# Computational notebook: minibinder edits against the bacterial choline transporter

The target is a choline transporter from bacteria; the sequence shown may be one domain of it.

Target sequence: MLDADSVFDFVDVVVERDGVRALDGFSATIPGQGVTAVFGPSGSGKSTLLRLCNRLEVPTSGRVSFRGEDIAGIDPLWLRRRVGMCFQRPTPFPGTVADNLRVAAPGASDAQMTETLARVALTGSWLDRDATALSGGEAQRMCLARTLMAQPRVLLLDEPTSAVDADAAGVIECAVRELADDGIPAVWVTHDAAQVERVADGVLHIERGRCKPGNGAVK

Starting design, a 67-residue minibinder: MSDKEKVEEFLEKLLRSAVKRLYEIIDDHDHDHSEEEREEVISELESLLNYIDNEELLDEVRRLLYR

This is the structural model for those sequences.
């Protein structure tokens, strides 16, 4: 049996681009519950690790598994529906907030969209707003709601609060914490040690593309 | 046209535009594009690729982004 308690497993993962190893034999297990922070300095491979999890990137060698299944053998459309991604820079698409949410759930009703917006402290009155005119904090919350419309089984967050004010950061942290408490694990990339203490149940340390000592429970 | 087909058509249009902009930035021998503009196009492409089922294009974009 592969570890039924893990959401992701990495075995000797190498990612090499132009002779540079972004990941250099990375091995780790991410638990299938709670929030796991991936913590390390800039350029350590944190973002590359996240992008392997939904196959935006593919390993040069090694294996990545999602809930025990080799990710290379999973249908990529199926995978991207289950493995939600929230990027450091908010990425609103042209159109309304409703248009953006429908990208992830094309047939969604106003009621479904309103319910999901509430998770990020927005209301149905936001549905008709121009998504490209939102503040950075509003845009990031809308982008998280867009990701949630697909009803993901795991969340990947790439420094999701680094460019937003404290109020927006708190909303995003609370939303992800609540989802994890409801059984949707999260992988949260950050360089902010205080944030690790606020949101994470466990931490993985990464440096120069390798897993480093100090991993384990945060609390 | 179904709701899904409308979304697919919308996303393909956005993707073609973003790829064109990325090639313009890559081919910029006079460095007329800001680093911020480059980062915006990259982020847009990464987001779009999560919603589009086109592995050949994903491979092309991955080679441009992660080289």
């Amino acid at each position: 049996m592969l570890d039924a308690d893990s959401v992701f497993d990495f075995v000797d993962v190498v990612v090499e681009r132009d002779g540079v190893r972004a990941l250099d034999g990375f091995s780790a297990t991410i638990p299938g519950q709670g929030v796991t922070a991936v913590f390390g300095p800039s350029g350590s491979g944190k973002s590359t690790l996240l992008r392997l999890c939904n196959r935006l990137e593919v390993p040069t060698s090694g294996r990545v598994s999602f809930r025990g299944e080799d990710i290379a053998g999973i249908d990529p459309l199926w995978l991207r529906r289950r493995v939600g991604m929230c990027f450091q820079r908010p990425t609103p698409f042209p159109g309304t907030v409703a248009d953006n949410l429908r990208v992830a759930a094309p047939g969604a009703s106003d009621a479904q969209m309103t319910e999901t917006l509430a998770r990020v402290a927005l209301t149905g009155s936001w549905l008709d707003r121009d998504a490209t005119a939102l503040s950075g904090g509003e845009a990031q919350r809308m982008c998280l709601a867009r990701t949630l419309m697909a009803q993901p089984r795991v969340l990947l967050l790439d420094e999701p609060t680094s460019a937003v004010d404290a109020d927006a950061a708190g909303v995003i942290e609370c939303a992800v914490r609540e989802l994890a408490d409801d059984g949707i694990p999260a992988v949260w990339v950050t360089h902010d040690a205080a944030q690790v203490e606020r949101v994470a149940d466990g931490v993985l340390h990464i440096e120069r593309g390798r897993c480093k000592p100090g991993n384990g429970a945060v609390k | 046209m179904s709701d899904k087909e409308k979304v697919e058509e919308f996303l393909e249009k956005l993707l073609r535009s973003a790829v064109k902009r990325l090639y313009e930035i890559i081919d910029d021998h006079d460095h007329d594009h800001s680093e911020e503009e480059r980062e915006e196009v990259i982020s847009e492409l990464e987001s779009l690729l999560n919603y589009i089922d086109n592995e050949e294009l994903l491979d092309e974009v991955r080679r441009l982004l992660y080289r």

Everything here is computed, not measured: the structures are models, and each binding effect is a prediction scored from a modelled interface.

## S43G + E44R + L48E

It would seem that S43G + E44R + L48E leaves predicted affinity for the target about where it was. The starting design remains the best design so far.

All three positions lie on the binder's helix 2. Ser43 rests against target Arg89, Glu44 lightly meets Thr91, and Leu48 sits against Phe93. After the edits, Gly43 has only slight contact, while Arg44 contacts Thr91 and hydrogen-bonds to it through its own backbone. Glu48 still reaches Phe93. Elsewhere, binder Glu46 loses its salt bridge with target Arg51. These gains and losses may roughly cancel, and the edits cannot be judged separately.

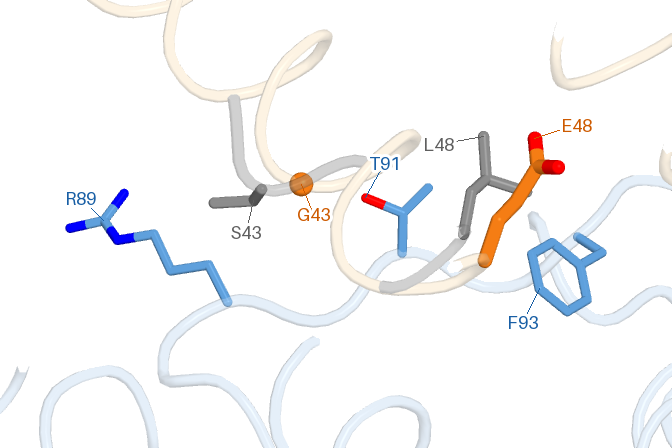
Close-up of S43G and L48E with target residues Arg89, Thr91 and Phe93; the old side chains are gray, the new ones orange and the target's residues blue. Here and below, any dashes link polar atoms that lie close in one sampled model; the text goes by what most predictions agree on, which may be fewer bonds.

## R67K

Per the run, R67K appears to be neutral for predicted binding, and the edit is not carried forward.

Residue 67 is the last in the binder, in a loop. Arg67 has only light contact with target Arg17 and Asp18, and Lys67 has no steady contact with the target at all. Both side chains are positively charged, and there was little contact to lose, which probably explains the small effect.

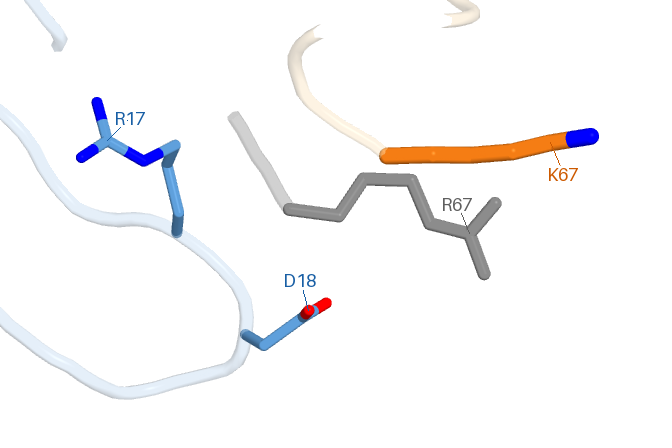
Close-up of R67K with target residues Arg17 and Asp18.

## S43A

The verdict on S43A is improved binding, as predicted. This design becomes the best design so far.

In helix 2, Ser43 rests against target Arg89; Ala43 touches Arg89 and Thr91 only slightly. The gains are at other binder residues: the Ser47 side chain hydrogen-bonds to the backbone of Thr91, Leu49 meets Phe87, and the backbone of Asn50 hydrogen-bonds to Arg80. Against that, Glu46 loses its salt bridge with Arg51. Alanine suits a helix well, which may help, but the direct contacts at position 43 do not explain the gain.

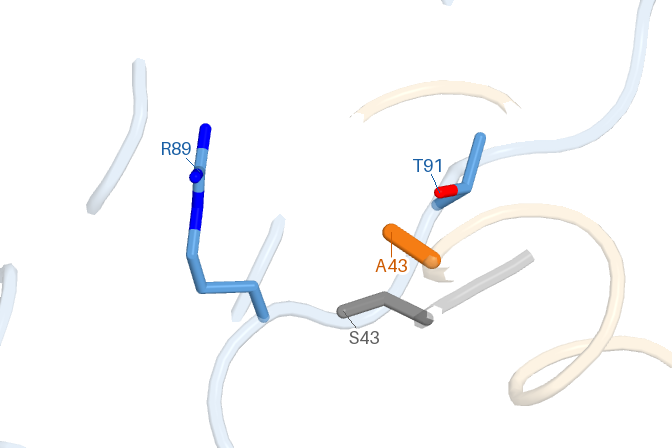
Close-up of S43A with target residues Arg89 and Thr91.

## L11Y

L11Y leaves the predicted hold of the binder on the target, versus the best design so far, far looser. Leu11 stays.

This position is on helix 1, where Leu11 sits against target Val103. Tyr11 still meets Val103, but its neighbors suffer: binder Asp3 and Val7 lose contact with Pro106, and Phe10 loses Phe93. Binder Glu46 recovers its salt bridge with Arg51, which evidently does not compensate. The larger tyrosine ring probably does not fit the space that leucine fills.

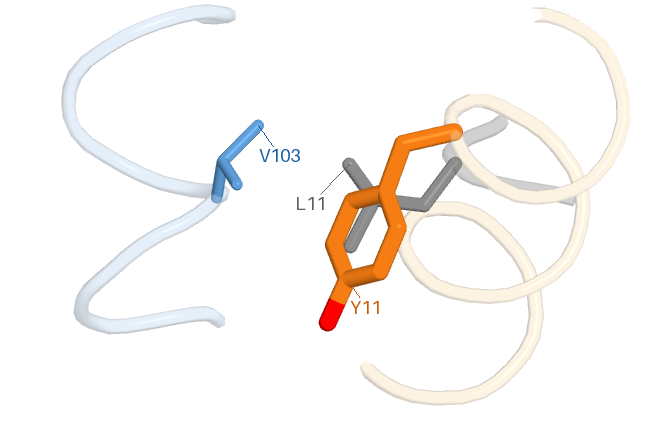
Close-up of L11Y with target residue Val103.

## E44L

It would seem that E44L leaves predicted affinity for the target about where it was. The best design so far is unchanged.

In helix 2 of the current design, Glu44 hydrogen-bonds to target Thr91 through its backbone. Leu44 gives that up and lies against Phe93 instead. Around it, binder Glu46 regains the salt bridge with Arg51, while Asn50 loses its backbone hydrogen bond to Arg80. A nonpolar contact with an aromatic ring plausibly offsets the lost polar ones.

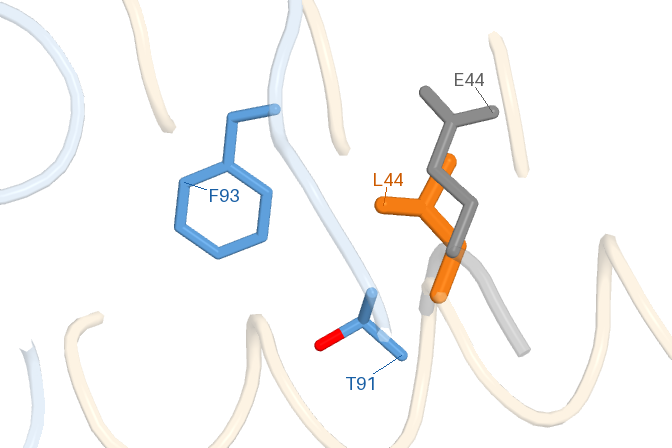
Close-up of E44L with target residues Thr91 and Phe93.

## L11A

Per the run, L11A appears to compromise predicted binding badly, so Leu11 is kept again.

Leu11 contacts target Val103 from helix 1, and Ala11 hardly reaches it. Nearby, binder Phe10 loses Phe93 and Pro94, and Asp3 loses Pro106. New polar contacts, including a salt bridge between binder Glu46 and Arg51, do not rescue the design. Alanine is probably too small here, just as tyrosine seems too large: the position appears to need a nonpolar side chain of about leucine's size.

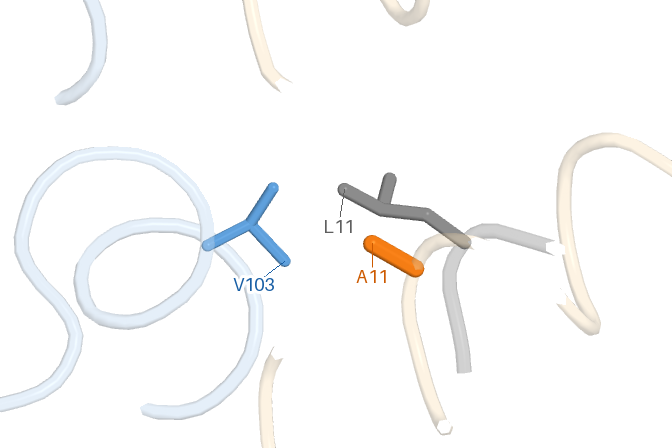
Close-up of L11A with target residue Val103.

## S47N + I52D + Y66A

The verdict on S47N + I52D + Y66A is strongly reduced binding, as predicted. None of the three edits is carried forward.

Before the edits, Ser47 on helix 2 contacts target Thr91 and Phe93 and hydrogen-bonds to the backbone of Thr91. Ile52, in the loop after helix 2, hydrogen-bonds to Arg80 through its backbone. Tyr66 on helix 3 meets Arg51 and Leu56. Afterwards the model cannot place the binder with confidence, so there are no new contacts to read. The blame cannot be divided from this design alone.

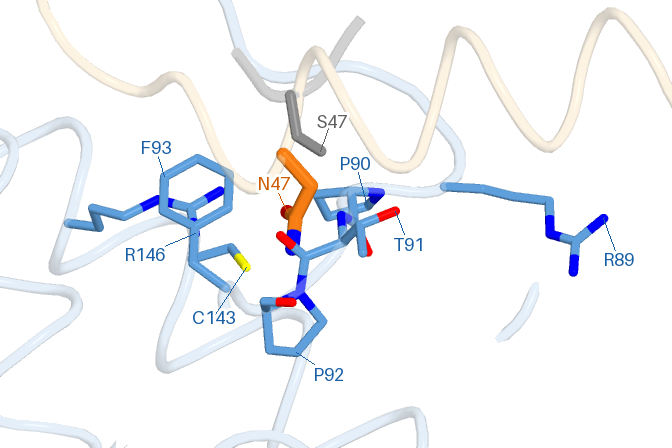
Close-up of S47N, with the variant laid onto the earlier design's pose, beside target residues including Arg89, Thr91, Phe93 and Arg146.

## I52E

I52E leaves the predicted hold of the binder on the target, versus the best design so far, far looser. Ile52 stays.

This edit tests an acid at loop position 52 on its own. Ile52's listed contact is a backbone hydrogen bond to target Arg80, and with Glu52 the model again gives no trustworthy placement. Exchanging a nonpolar side chain for a charged one is probably the problem, perhaps within the binder itself. I52D may therefore account for much of the previous failure, though that remains an inference.

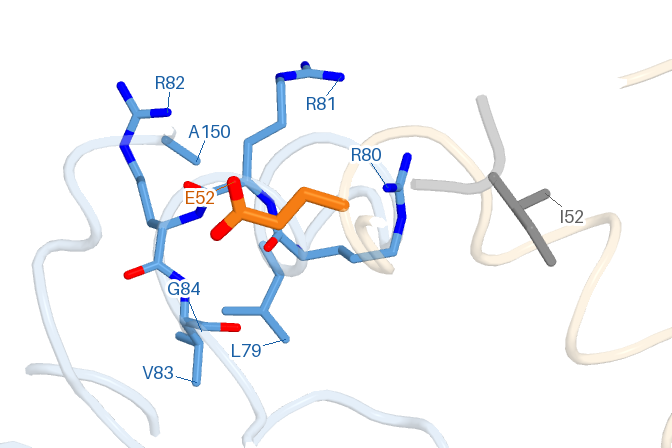
Close-up of I52E, with the variant laid onto the earlier design's pose, beside target residues including Leu79, Arg80, Val83 and Ala150.

## E40R + S47N + N50M

It would seem that E40R + S47N + N50M leaves predicted affinity for the target about where it was. The best design so far is unchanged.

All three edits are on helix 2. Glu40 has no steady contact, and Arg40 brings a positive charge close to target Arg89. Asn47 keeps Ser47's contacts with Thr91 and Phe93 and hydrogen-bonds to Thr91 and Arg146. Asn50 gives up hydrogen bonds to Arg80 and to the backbone of Met85, while Met50 lies against Leu56, Arg80, Met85 and Phe87. The like charges at position 40 may offset gains elsewhere, but the contacts do not settle it.

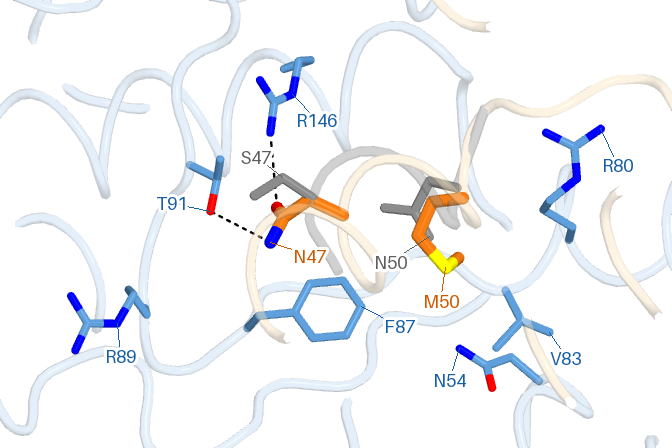
Close-up of S47N and N50M with target residues including Arg80, Phe87, Thr91 and Arg146.

## K4E + N50M + Y66H

Per the run, K4E + N50M + Y66H appears to boost predicted binding. All three edits are carried forward in the new best design so far.

On helix 1, Lys4 only grazes target Pro106, and Glu4 sits against it. On helix 2, Met50 trades Asn50's hydrogen bonds for contact with Leu56, Arg80, Met85 and Phe87. On helix 3, Tyr66 leaves Arg51 and Leu56, while His66 meets Arg17 and hydrogen-bonds to Glu57. Binder Glu36 and Glu46 also form salt bridges with Arg89 and Arg51. Methionine's broad nonpolar contact may help, but the gain belongs to the three edits together.

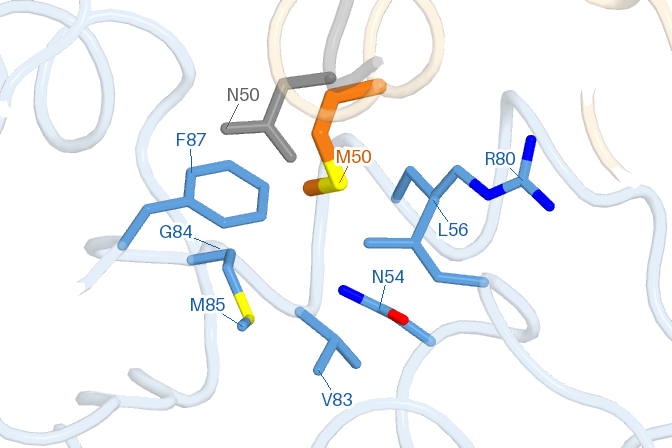
Close-up of N50M with target residues including Leu56, Arg80, Met85 and Phe87.

## L49I

The verdict on L49I is reduced binding, as predicted. Leu49 is retained.

On helix 2, Leu49 hydrogen-bonds to target Arg80 through its backbone. Ile49 loses that bond and leans on Leu56 instead. Farther off, binder Glu36 loses its salt bridge with Arg89 and Asp3 loses Gly107. Leucine and isoleucine are equally nonpolar and alike in size, so the difference probably comes from side-chain shape.

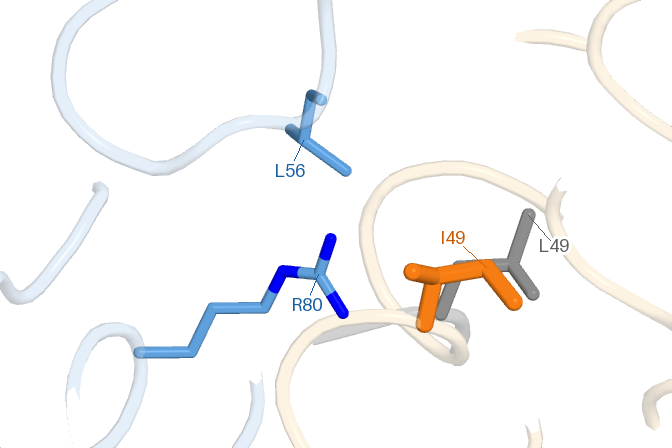
Close-up of L49I with target residues Leu56 and Arg80.

## E39Q + E46D + R62I

E39Q + E46D + R62I leaves the predicted hold of the binder on the target, versus the best design so far, looser. The edits are dropped.

On helix 2, Glu39 has a salt bridge with target Arg89 that the uncharged Gln39 cannot make. Asp46 keeps the salt bridge with Arg51 and the contact with Phe87. On helix 3, Arg62 pairs with Glu57 and hydrogen-bonds to the backbone of Arg55 and Leu56; Ile62 only brushes Arg80. Lost charge pairing is a likely cause, but the edits' shares are unknown.

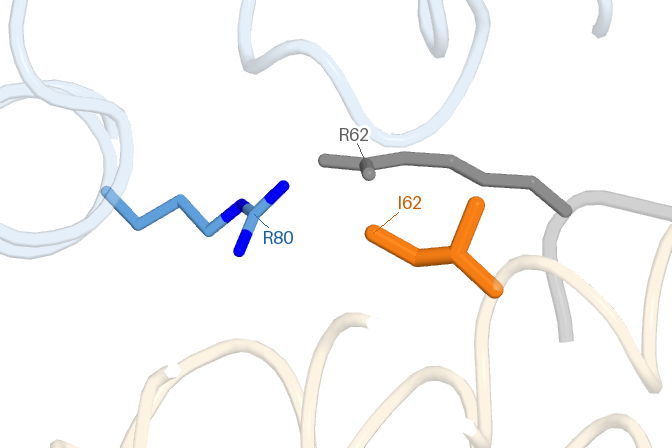
Close-up of R62I with target residue Arg80, with the old binder laid onto the new pose.

## E40R

It would seem that E40R leaves predicted affinity for the target about where it was. Glu40 remains in the best design so far.

Here the helix 2 edit stands alone. Glu40 rests against target Arg89, whereas Arg40 puts two positive charges near each other. Some penalty might be expected, yet none is predicted, and the contacts do not explain why.

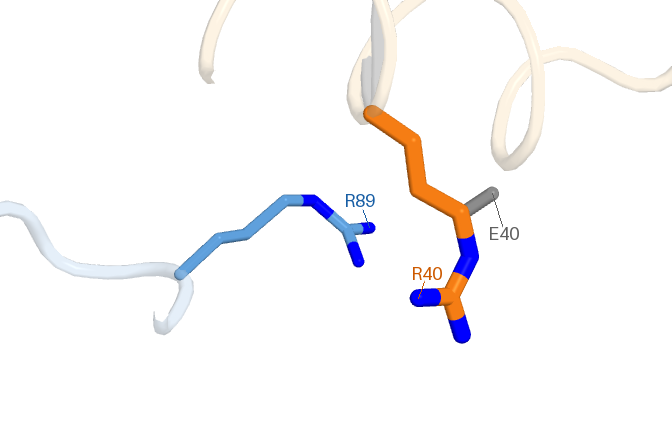
Close-up of E40R with target residue Arg89.

## F10Y + E46V + L65W

Per the run, F10Y + E46V + L65W appears to be neutral for predicted binding, and the best design so far stands.

On helix 1, Phe10 lies against target Phe93 and Val103; Tyr10 keeps Val103 and hydrogen-bonds to the backbone of Pro94. On helix 2, Val46 loses the salt bridge with Arg51 but touches Leu56 and Phe87. On helix 3, Trp65 gains Arg51 and Leu56, which Leu65 hardly engages. New nonpolar contacts may balance the lost charge pair, though the edits are not separated.

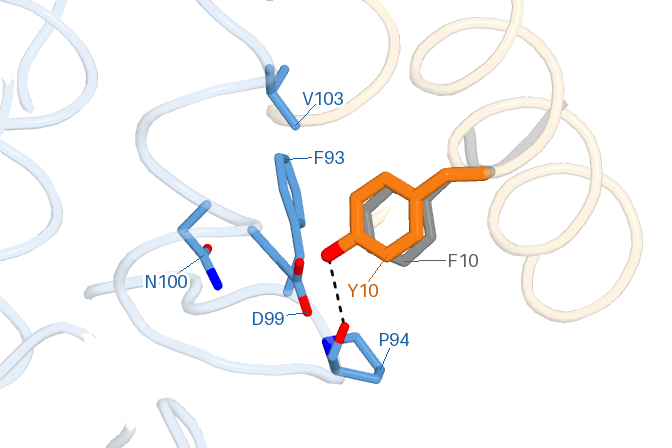
Close-up of F10Y with target residues including Phe93, Pro94 and Val103.

## D3Y + Y51K + D53W

The verdict on D3Y + Y51K + D53W is strongly reduced binding, as predicted. The edits are not carried forward.

Asp3 on helix 1 meets target Pro106 and Gly107. Tyr51 on helix 2 lies against Phe93, Val103 and Ala104. Asp53, in the following loop, touches Leu77 but sits near the like-charged Asp75. With the edits, the model finds no reliable placement. Putting a charged lysine where an aromatic ring met nonpolar residues is a plausible cause, but no design isolates it.

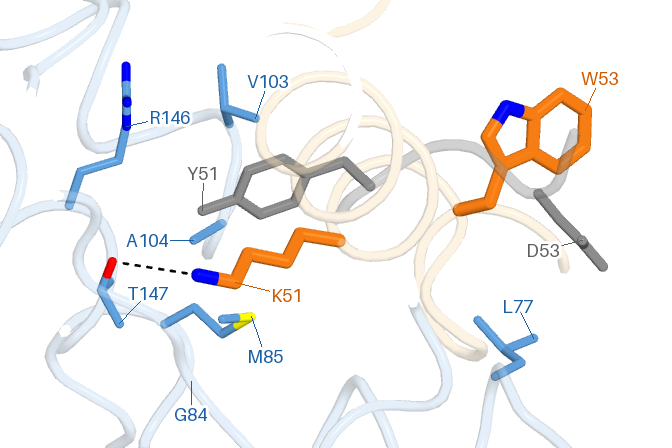
Close-up of Y51K and D53W with target residues including Leu77, Val103, Ala104 and Arg146.

## The overall best design

The overall best is the design with S43A, K4E, N50M and Y66H, predicted to bind better than the starting design.

Final sequence: MSDEEKVEEFLEKLLRSAVKRLYEIIDDHDHDHSEEEREEVIAELESLLMYIDNEELLDEVRRLLHR

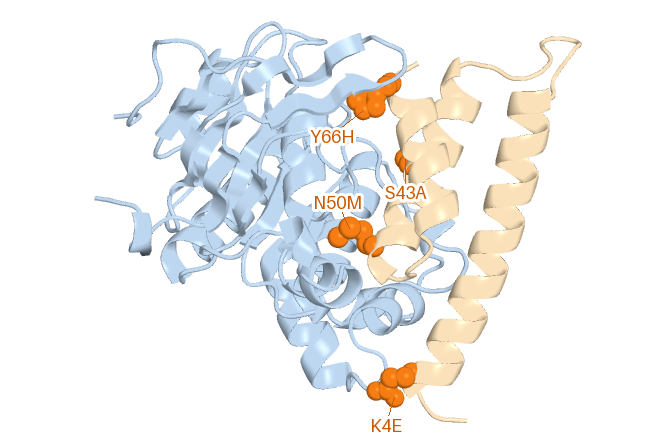
The whole final complex, with the target pale blue, the binder pale orange and the side chains that differ from the start shown as orange spheres.

## What this target wants from a binder

The predictions favor a nonpolar helix 1 face against target Phe93, Pro94, Val103 and Pro106. Leucine at position 11 is the clearest case, since both a larger and a smaller replacement are predicted to be far worse. Position 10 holds an aromatic residue, and tyrosine appears tolerated in a mixed set of edits.

On helix 2, they favor alanine at 43 and leucine rather than isoleucine at 49. Methionine at 50 offers broad nonpolar contact, but it appears in one improved set and one neutral set, so its own value is unsettled. Tyr51 fills an aromatic place that is best left alone until tested singly. In the loop, Ile52 should stay nonpolar: glutamate alone is predicted to be ruinous.

Target Arg51 and Arg89 invite acidic partners, notably at positions 36, 39 and 46. The preference is not absolute, because E40R is neutral alone and E46V is neutral in company. On helix 3, Arg62 suits target Glu57, though its loss was tested only alongside other edits.

Positions 44 and 67 look forgiving. What the predictions advise against most firmly is resizing Leu11 or placing an acid at 52.